# Substitutions in an antibody Fv modelled against an HTH HARE-type domain

The target was an HTH HARE-type domain-containing protein, possibly a single domain of it. The site comprised helical surfaces and adjoining loops.

Target sequence: MVKSPEPSIEPGIHSSKVTERINATALELLKKHANGLRWSELVSMIMDSDPAFHPKTVNGCVWKLVEKYPDRVYKPSKGIFRLLEYK

Starting Fv: VH: QVQLVQSGAEVKKPGASVKVSCKASGYTSTEAVVHWVRQAPGQGLEWMGRIYLDVGFIKYAPRLQDRVTMTRDTSTSTVYMELSSLRSEDTAVYYCARTQLGLIGELYWGQGTTVTVSS VL: DVVMTQSPLSLPVTLGQPASISCKSSQSLQYFDGISLLNWFQQRPGQSPRRLIYEASNRASGVPDRFSGSGSGTDFTLKISRVEAEDVGVYYCMQDFQAPFTFGQGTRLEIK

Backbone model:
Amino acid sequence: MVKSPEPSIEPGIHSSKVTERINATALELLKKHANGLRWSELVSMIMDSDPAFHPKTVNGCVWKLVEKYPDRVYKPSKGIFRLLEYK
Amino acid sequence: QVQLVQSGAEVKKPGASVKVSCKASGYTSTEAVVHWVRQAPGQGLEWMGRIYLDVGFIKYAPRLQDRVTMTRDTSTSTVYMELSSLRSEDTAVYYCARTQLGLIGELYWGQGTTVTVSS
Amino acid sequence: DVVMTQSPLSLPVTLGQPASISCKSSQSLQYFDGISLLNWFQQRPGQSPRRLIYEASNRASGVPDRFSGSGSGTDFTLKISRVEAEDVGVYYCMQDFQAPFTFGQGTRLEIK
Repeated sequence: MVKSPEPSIEPGIHSSKVTERINATALELLKKHANGLRWSELVSMIMDSDPAFHPKTVNGCVWKLVEKYPDRVYKPSKGIFRLLEYK
Repeated sequence: QVQLVQSGAEVKKPGASVKVSCKASGYTSTEAVVHWVRQAPGQGLEWMGRIYLDVGFIKYAPRLQDRVTMTRDTSTSTVYMELSSLRSEDTAVYYCARTQLGLIGELYWGQGTTVTVSS
Repeated sequence: DVVMTQSPLSLPVTLGQPASISCKSSQSLQYFDGISLLNWFQQRPGQSPRRLIYEASNRASGVPDRFSGSGSGTDFTLKISRVEAEDVGVYYCMQDFQAPFTFGQGTRLEIK
């Protein structure tokens, strides 16, 4: 049921292990794409990597990437994410 | 700067399969996504799915996922879309469309491939 | 599926006059940072589609500045400030917020 959990980062469904896996996948994808990825591309690729990931959880994790990894991730422009090591 | 050339028109009977190719030329990299979009005669556009060329990830439109297969051959810069169990309502022009990951604004389209399904 | 609804479906315009096309989505297309994943395409007679606008308001490369997009969330507009003969064709909005990606029905622009 897609709609019922929409304000709904529920701890039991969206455990820290799931968010850790999402974040690790995001960093790996950014590592592979030296010129960066757009929001939609990053979310889309993370979703495709594991059927267990929920769209709202993935979007939330991507939204917080720079906040959580300020020494590794930056936004070269609105809507684009890139690793600082490529700057 | 990128050109997409699709395979030629096809006429098929109901129940058959069709495989359409889309070859990229010019400066290309594998950091790209290719979409397939079709258009029935006199109708609008329908997204069929997409494939990320570098990682091989694929998403199909749920309506078609049991009958569509998308593949890639990075050595020839070619992507393929195969649609099986064809019906008359699959008669359409099939387009591939490509954009580079991270780059926004440029989406290159193939010339289209007409597939006609008739008994 | 996200339903995209365009209006009008037929748009006769006098050369040199403005044109405006509306697109509404059945749910918000907006990400947390305010970007709406809404595209506008033009399909001239007998040709492949061409992207005009991405992310609601950004013009694609090579698109004349008489084309502009606006709106956010669920309500979007494509404007042509001064219609030229080459603008004849069908215009589609399309969301790439959520798969399956979906198009509006199209708006046929014609010169009176």

All structures and outcomes were computed rather than measured, with each effect resting on how a predicted interface was rated. Numbering is sequential along each chain. Antibody residues are marked heavy-chain or light-chain, and their contact partners belong to the target. Each step was compared with the parent, the best design up to that point.

## Step 1

Heavy-chain R50→G removed an arginine that hydrogen-bonded to S44 and formed a salt bridge with D48. Light-chain D33→N and I35→L replaced, respectively, a partner of W39 and K75 and a residue grazing G79. The variant ranked far worse and could not be placed reliably. Losing the charges paired with D48 and K75 was a plausible cause.

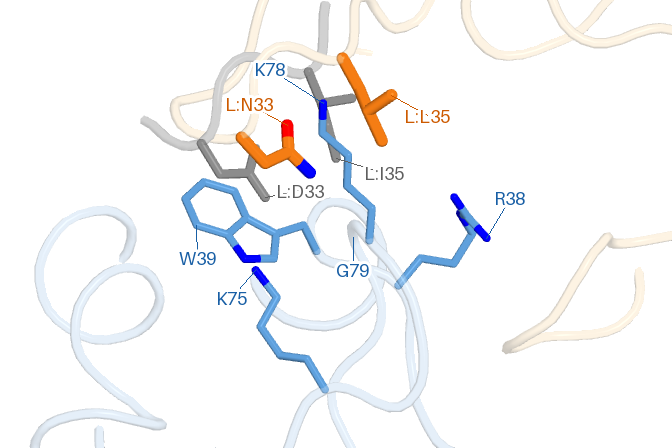
Light-chain D33→N and I35→L near W39, K75 and G79, with old side chains gray, new ones orange and target residues blue. The close-ups each come from a single predicted structure, whose polar contacts are dashed; the text goes by what most predictions agree on, which may be fewer bonds.

## Step 2

Light-chain D33→E lengthened the partner of W39 and K75, while light-chain D96→E altered a residue without steady contact. The pair outperformed the parent in silico and was kept. Light-chain E33 retained both partners and added backbone-mediated hydrogen bonds with K78 and G79, probably through its longer reach. Light-chain E96 brushed R38, which lost its salt bridge to light-chain E55.

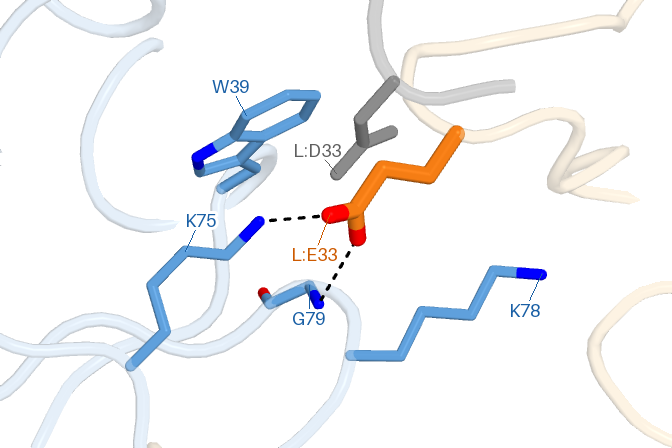
Light-chain D33→E with W39, K75, K78 and G79.

## Step 3

Heavy-chain V55→D and L103→W accompanied light-chain I35→N. The old residues had, respectively, grazed L29 and K32, contacted I80, and rested against K78. The set was predicted to be very harmful. No dependable complex emerged, leaving the cause unresolved.

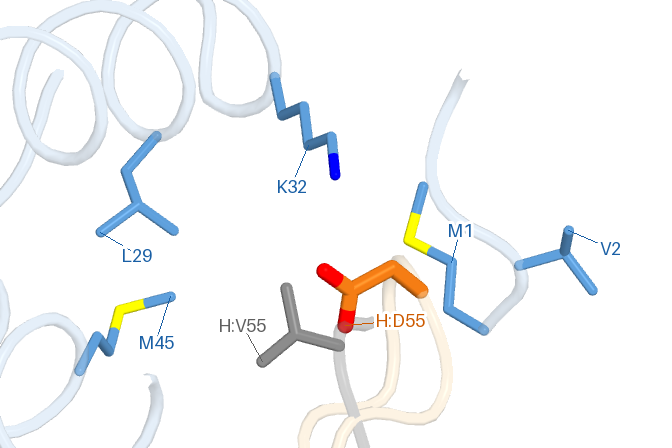
Heavy-chain V55→D with L29, K32 and M45.

## Step 4

Heavy-chain T99→S, Q100→E and I104→P joined light-chain Y31→E. The threonine had lacked steady contact, the glutamine skimmed N35 and E41, the isoleucine met R38, and the tyrosine lay against W39 and S40. This design ranked better and became the parent. Heavy-chain P104 kept R38, and light-chain E31, L37 and F97 all contacted W39. Closer enclosure of that tryptophan may have outweighed lost contacts with S44 and N59.

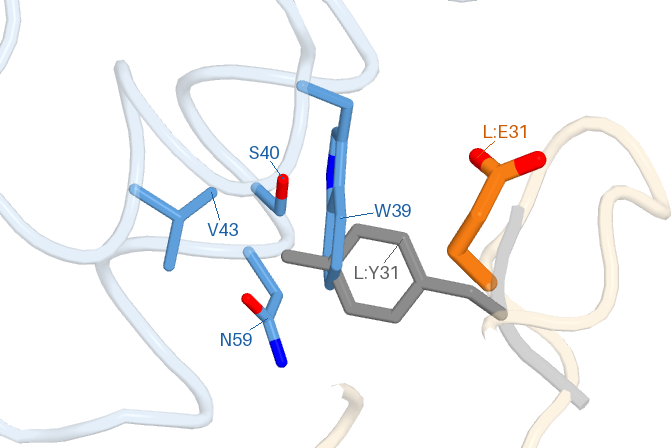
Light-chain Y31→E with W39, S40 and N59.

## Step 5

Heavy-chain E31→I and P104→I replaced residues touching H33 and R38, respectively. The variant underperformed in silico. Contact with H33 persisted, but heavy-chain I104 scarcely reached R38 and heavy-chain Y52 lost its hydrogen bond to S44. Either loss could have contributed.

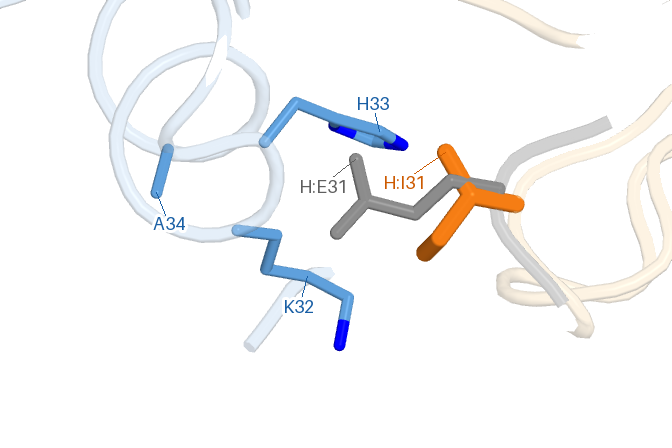
Heavy-chain E31→I with K32, H33 and A34.

## Step 6

Heavy-chain Y52→F removed the hydroxyl bonded to S44, and light-chain E33→R reversed the charge facing K75 and K78. The design ranked far worse. The phenylalanine met S44 and M45 without a hydrogen bond, while the arginine contacted W63 and sat near K75, which probably repelled it.

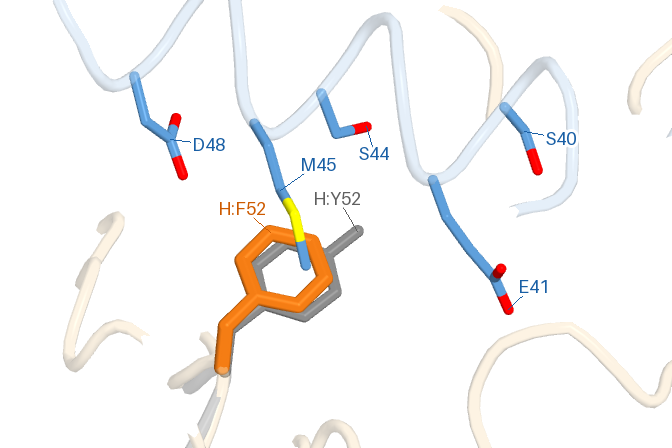
Heavy-chain Y52→F with S44 and M45.

## Step 7

Heavy-chain V55→P, at an M45 contact, came with light-chain F32→I, L37→W and E55→D. The phenylalanine had touched W39, W63 and F81, the leucine W39, and the glutamate, marginally, R38. Together they were predicted to be strongly harmful. Light-chain D55 gained a salt bridge with R38, but the proline left M45, the isoleucine missed F81, and heavy-chain D54 released H33. These scattered losses apparently dominated.

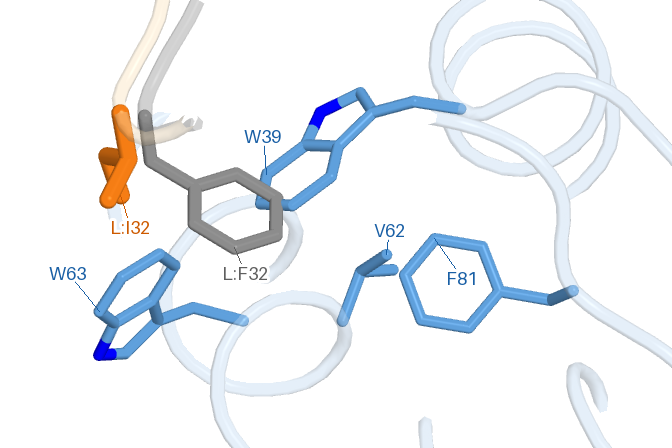
Light-chain F32→I with W39, W63 and F81.

## Step 8

Heavy-chain Y52→K replaced the partner of S44 and M45, and heavy-chain E100→Y a residue grazing E41. The pair greatly underperformed in silico, with no reliable placement. Flexible, charged lysine was probably a poor replacement for a ring lying against methionine.

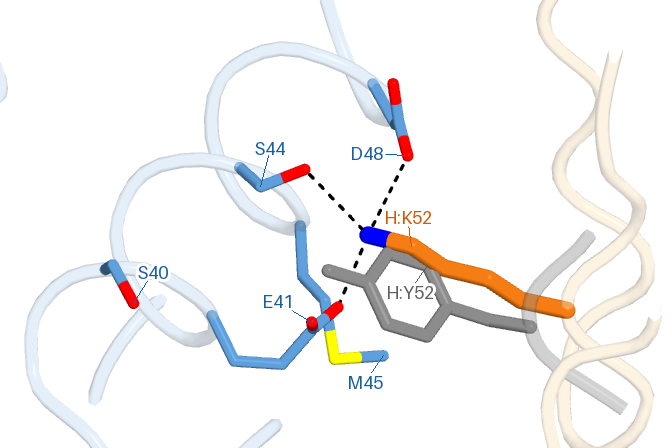
Heavy-chain Y52→K with S44, M45 and D48.

## Step 9

Heavy-chain R50→E and L101→F were combined with light-chain F97→M. The arginine had paired with D48, the leucine nestled among L37, E41 and M45, and the phenylalanine touched W39. The result ranked far worse, and its orientation was uncertain. Repulsion from D48 or crowding at the leucine's site might have been responsible.

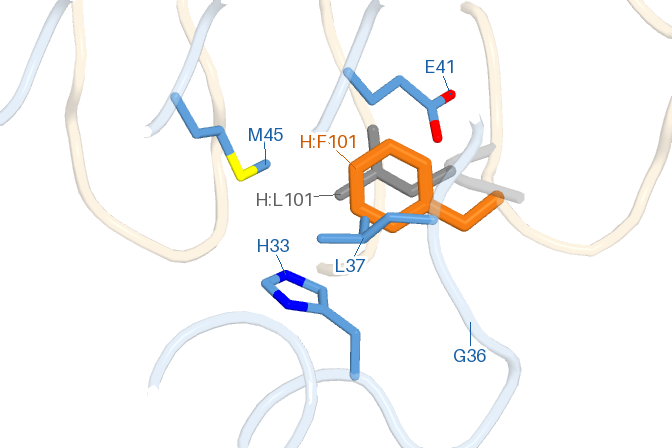
Heavy-chain L101→F, overlaid on the parent's pose, with L37, E41 and M45.

## Step 10

Heavy-chain L101→D and G102→K changed that same leucine and the glycine whose backbone hydrogen-bonded to E41. The predicted harm was large. The Fv shifted, neither new residue held a steady contact, and light-chain L37 and F97 left W39. Aspartate likely suited neither the hydrophobic patch nor acidic E41.

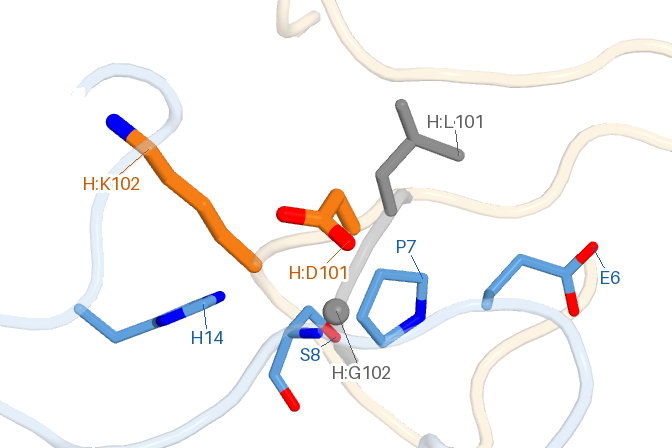
Heavy-chain L101→D and G102→K, with the parent overlaid on the new pose, near E6, P7, S8 and H14.

## Step 11

Heavy-chain Y52→T, L101→K and G102→Y altered residues that together engaged L37, E41, S44 and M45. This variant also ranked far worse. No trustworthy arrangement was obtained, though added charge and bulk may have kept the heavy-chain loop off the helix.

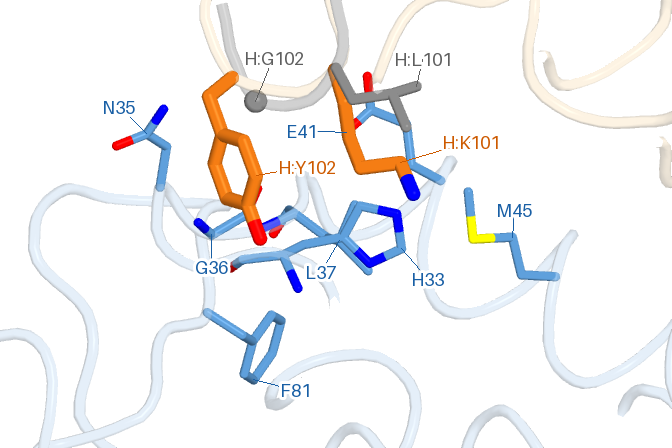
Heavy-chain L101→K and G102→Y, overlaid on the parent's pose, with L37, E41 and M45.

## Step 12

Heavy-chain V55→P, at M45, was tried with light-chain F32→P, at W39, W63 and F81, and light-chain I35→D, at K78. The combination underperformed in silico. The aspartate formed a salt bridge with K78, yet the M45, F81 and H33 losses of step 7 recurred, suggesting that new charge pairs did not compensate.

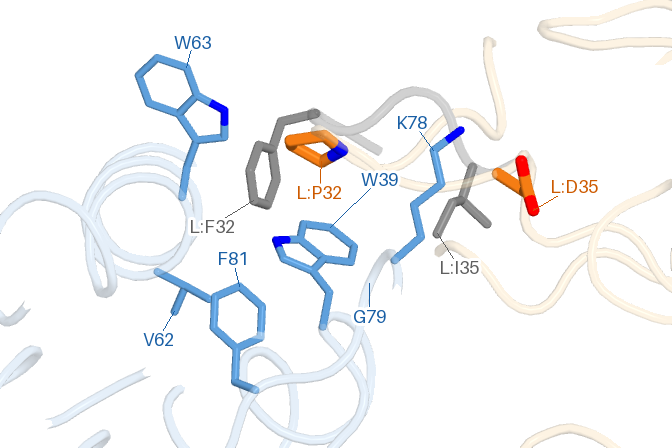
Light-chain F32→P and I35→D with W39, W63, K78 and F81.

## Step 13

Heavy-chain E31→L changed an H33 contact, while light-chain E31→Y and F97→L changed neighbours of W39. The design ranked worse. The restored tyrosine touched W39 and S40 and hydrogen-bonded to N59, but light-chain positions 37 and 97 withdrew from W39, again suggesting that enclosing this ring mattered.

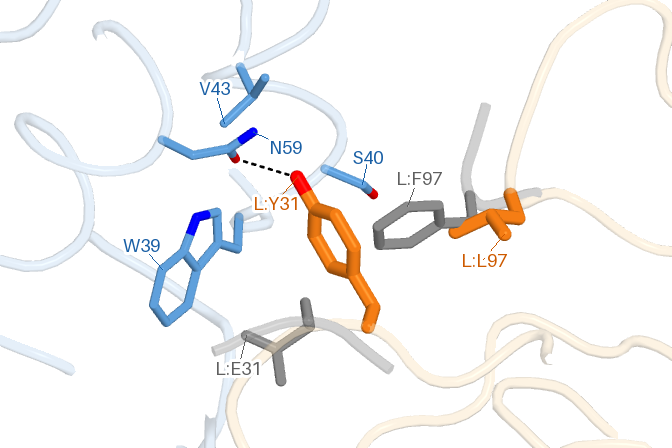
Light-chain E31→Y and F97→L with W39, S40 and N59.

## Step 14

Heavy-chain V55→Y and F57→L replaced residues covering M45, the latter also touching D48 and S49. They were predicted to be markedly harmful. The tyrosine lay against L29 and K32 instead, and the leucine missed S49, probably leaving the helix less well covered.

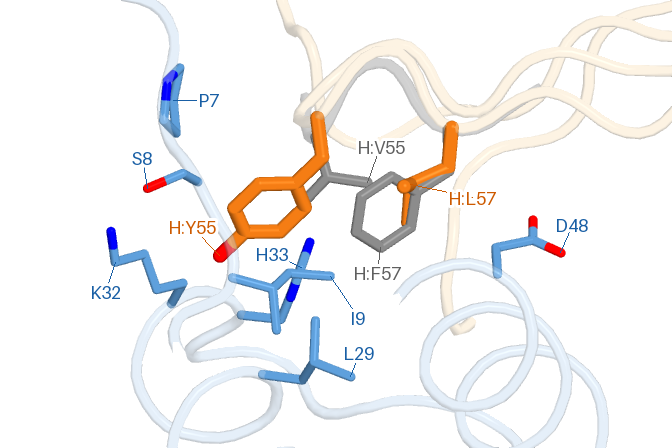
Heavy-chain V55→Y and F57→L with L29, K32 and D48.

## Step 15

Heavy-chain E31→K, at the H33 contact, accompanied light-chain P100→L and F101→L, at positions without steady contact. The variant outperformed the parent in silico and was retained. The lysine hydrogen-bonded to the K32 backbone, while neither leucine engaged the target. Heavy-chain K59 gained D48, heavy-chain L101 gained H33 and light-chain L37 gained S40, although light-chain F32 left W39. The benefit could have come from the new bond or from indirect loop adjustment.

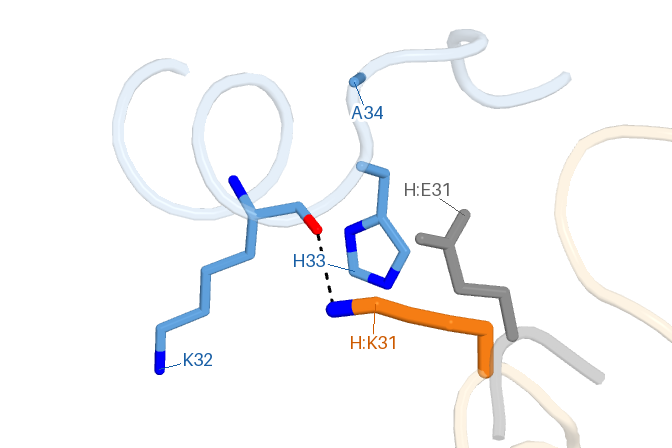
Heavy-chain E31→K with K32, H33 and A34.

## The resulting design and the target's preferences

The best design carried the substitutions from steps 2, 4 and 15 and ranked far better than the starting Fv.

Final Fv: VH: QVQLVQSGAEVKKPGASVKVSCKASGYTSTKAVVHWVRQAPGQGLEWMGRIYLDVGFIKYAPRLQDRVTMTRDTSTSTVYMELSSLRSEDTAVYYCARSELGLPGELYWGQGTTVTVSS VL: DVVMTQSPLSLPVTLGQPASISCKSSQSLQEFEGISLLNWFQQRPGQSPRRLIYEASNRASGVPDRFSGSGSGTDFTLKISRVEAEDVGVYYCMQEFQALLTFGQGTRLEIK

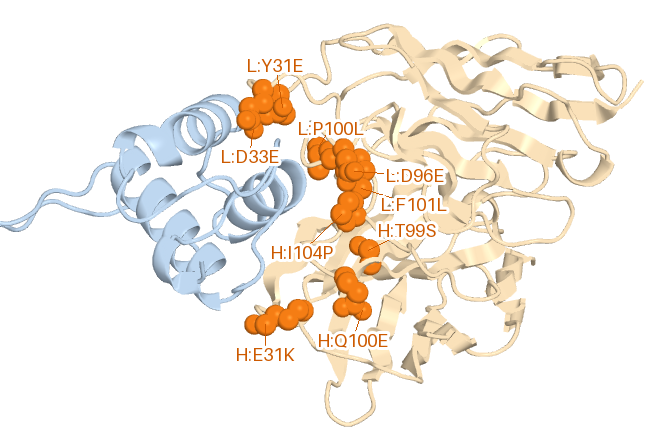
The final complex, with the target pale blue, the Fv pale orange and side chains differing from the start as orange spheres.

No substitution was tested alone, so preferences at individual positions remained inferences. On the heavy chain, the predictions favored arginine at 50 opposite D48, tyrosine at 52 for its bond to S44, and hydrophobic V55, F57 and L101 around the target's M45. They also favored glycine at 102, with its backbone bonded to E41, and polar residues at 31 and 54 beside K32 and H33.

On the light chain, they favored glutamate at 33 reaching the basic K75–G79 loop, phenylalanine at 32 against W63, and E31, L37 and F97 surrounding the target's W39. They disfavored combinations that placed like charges beside D48 or K75, added charge or bulk at heavy-chain 101 and 102, or traded packing on M45 and the aromatic residues for new polar contacts.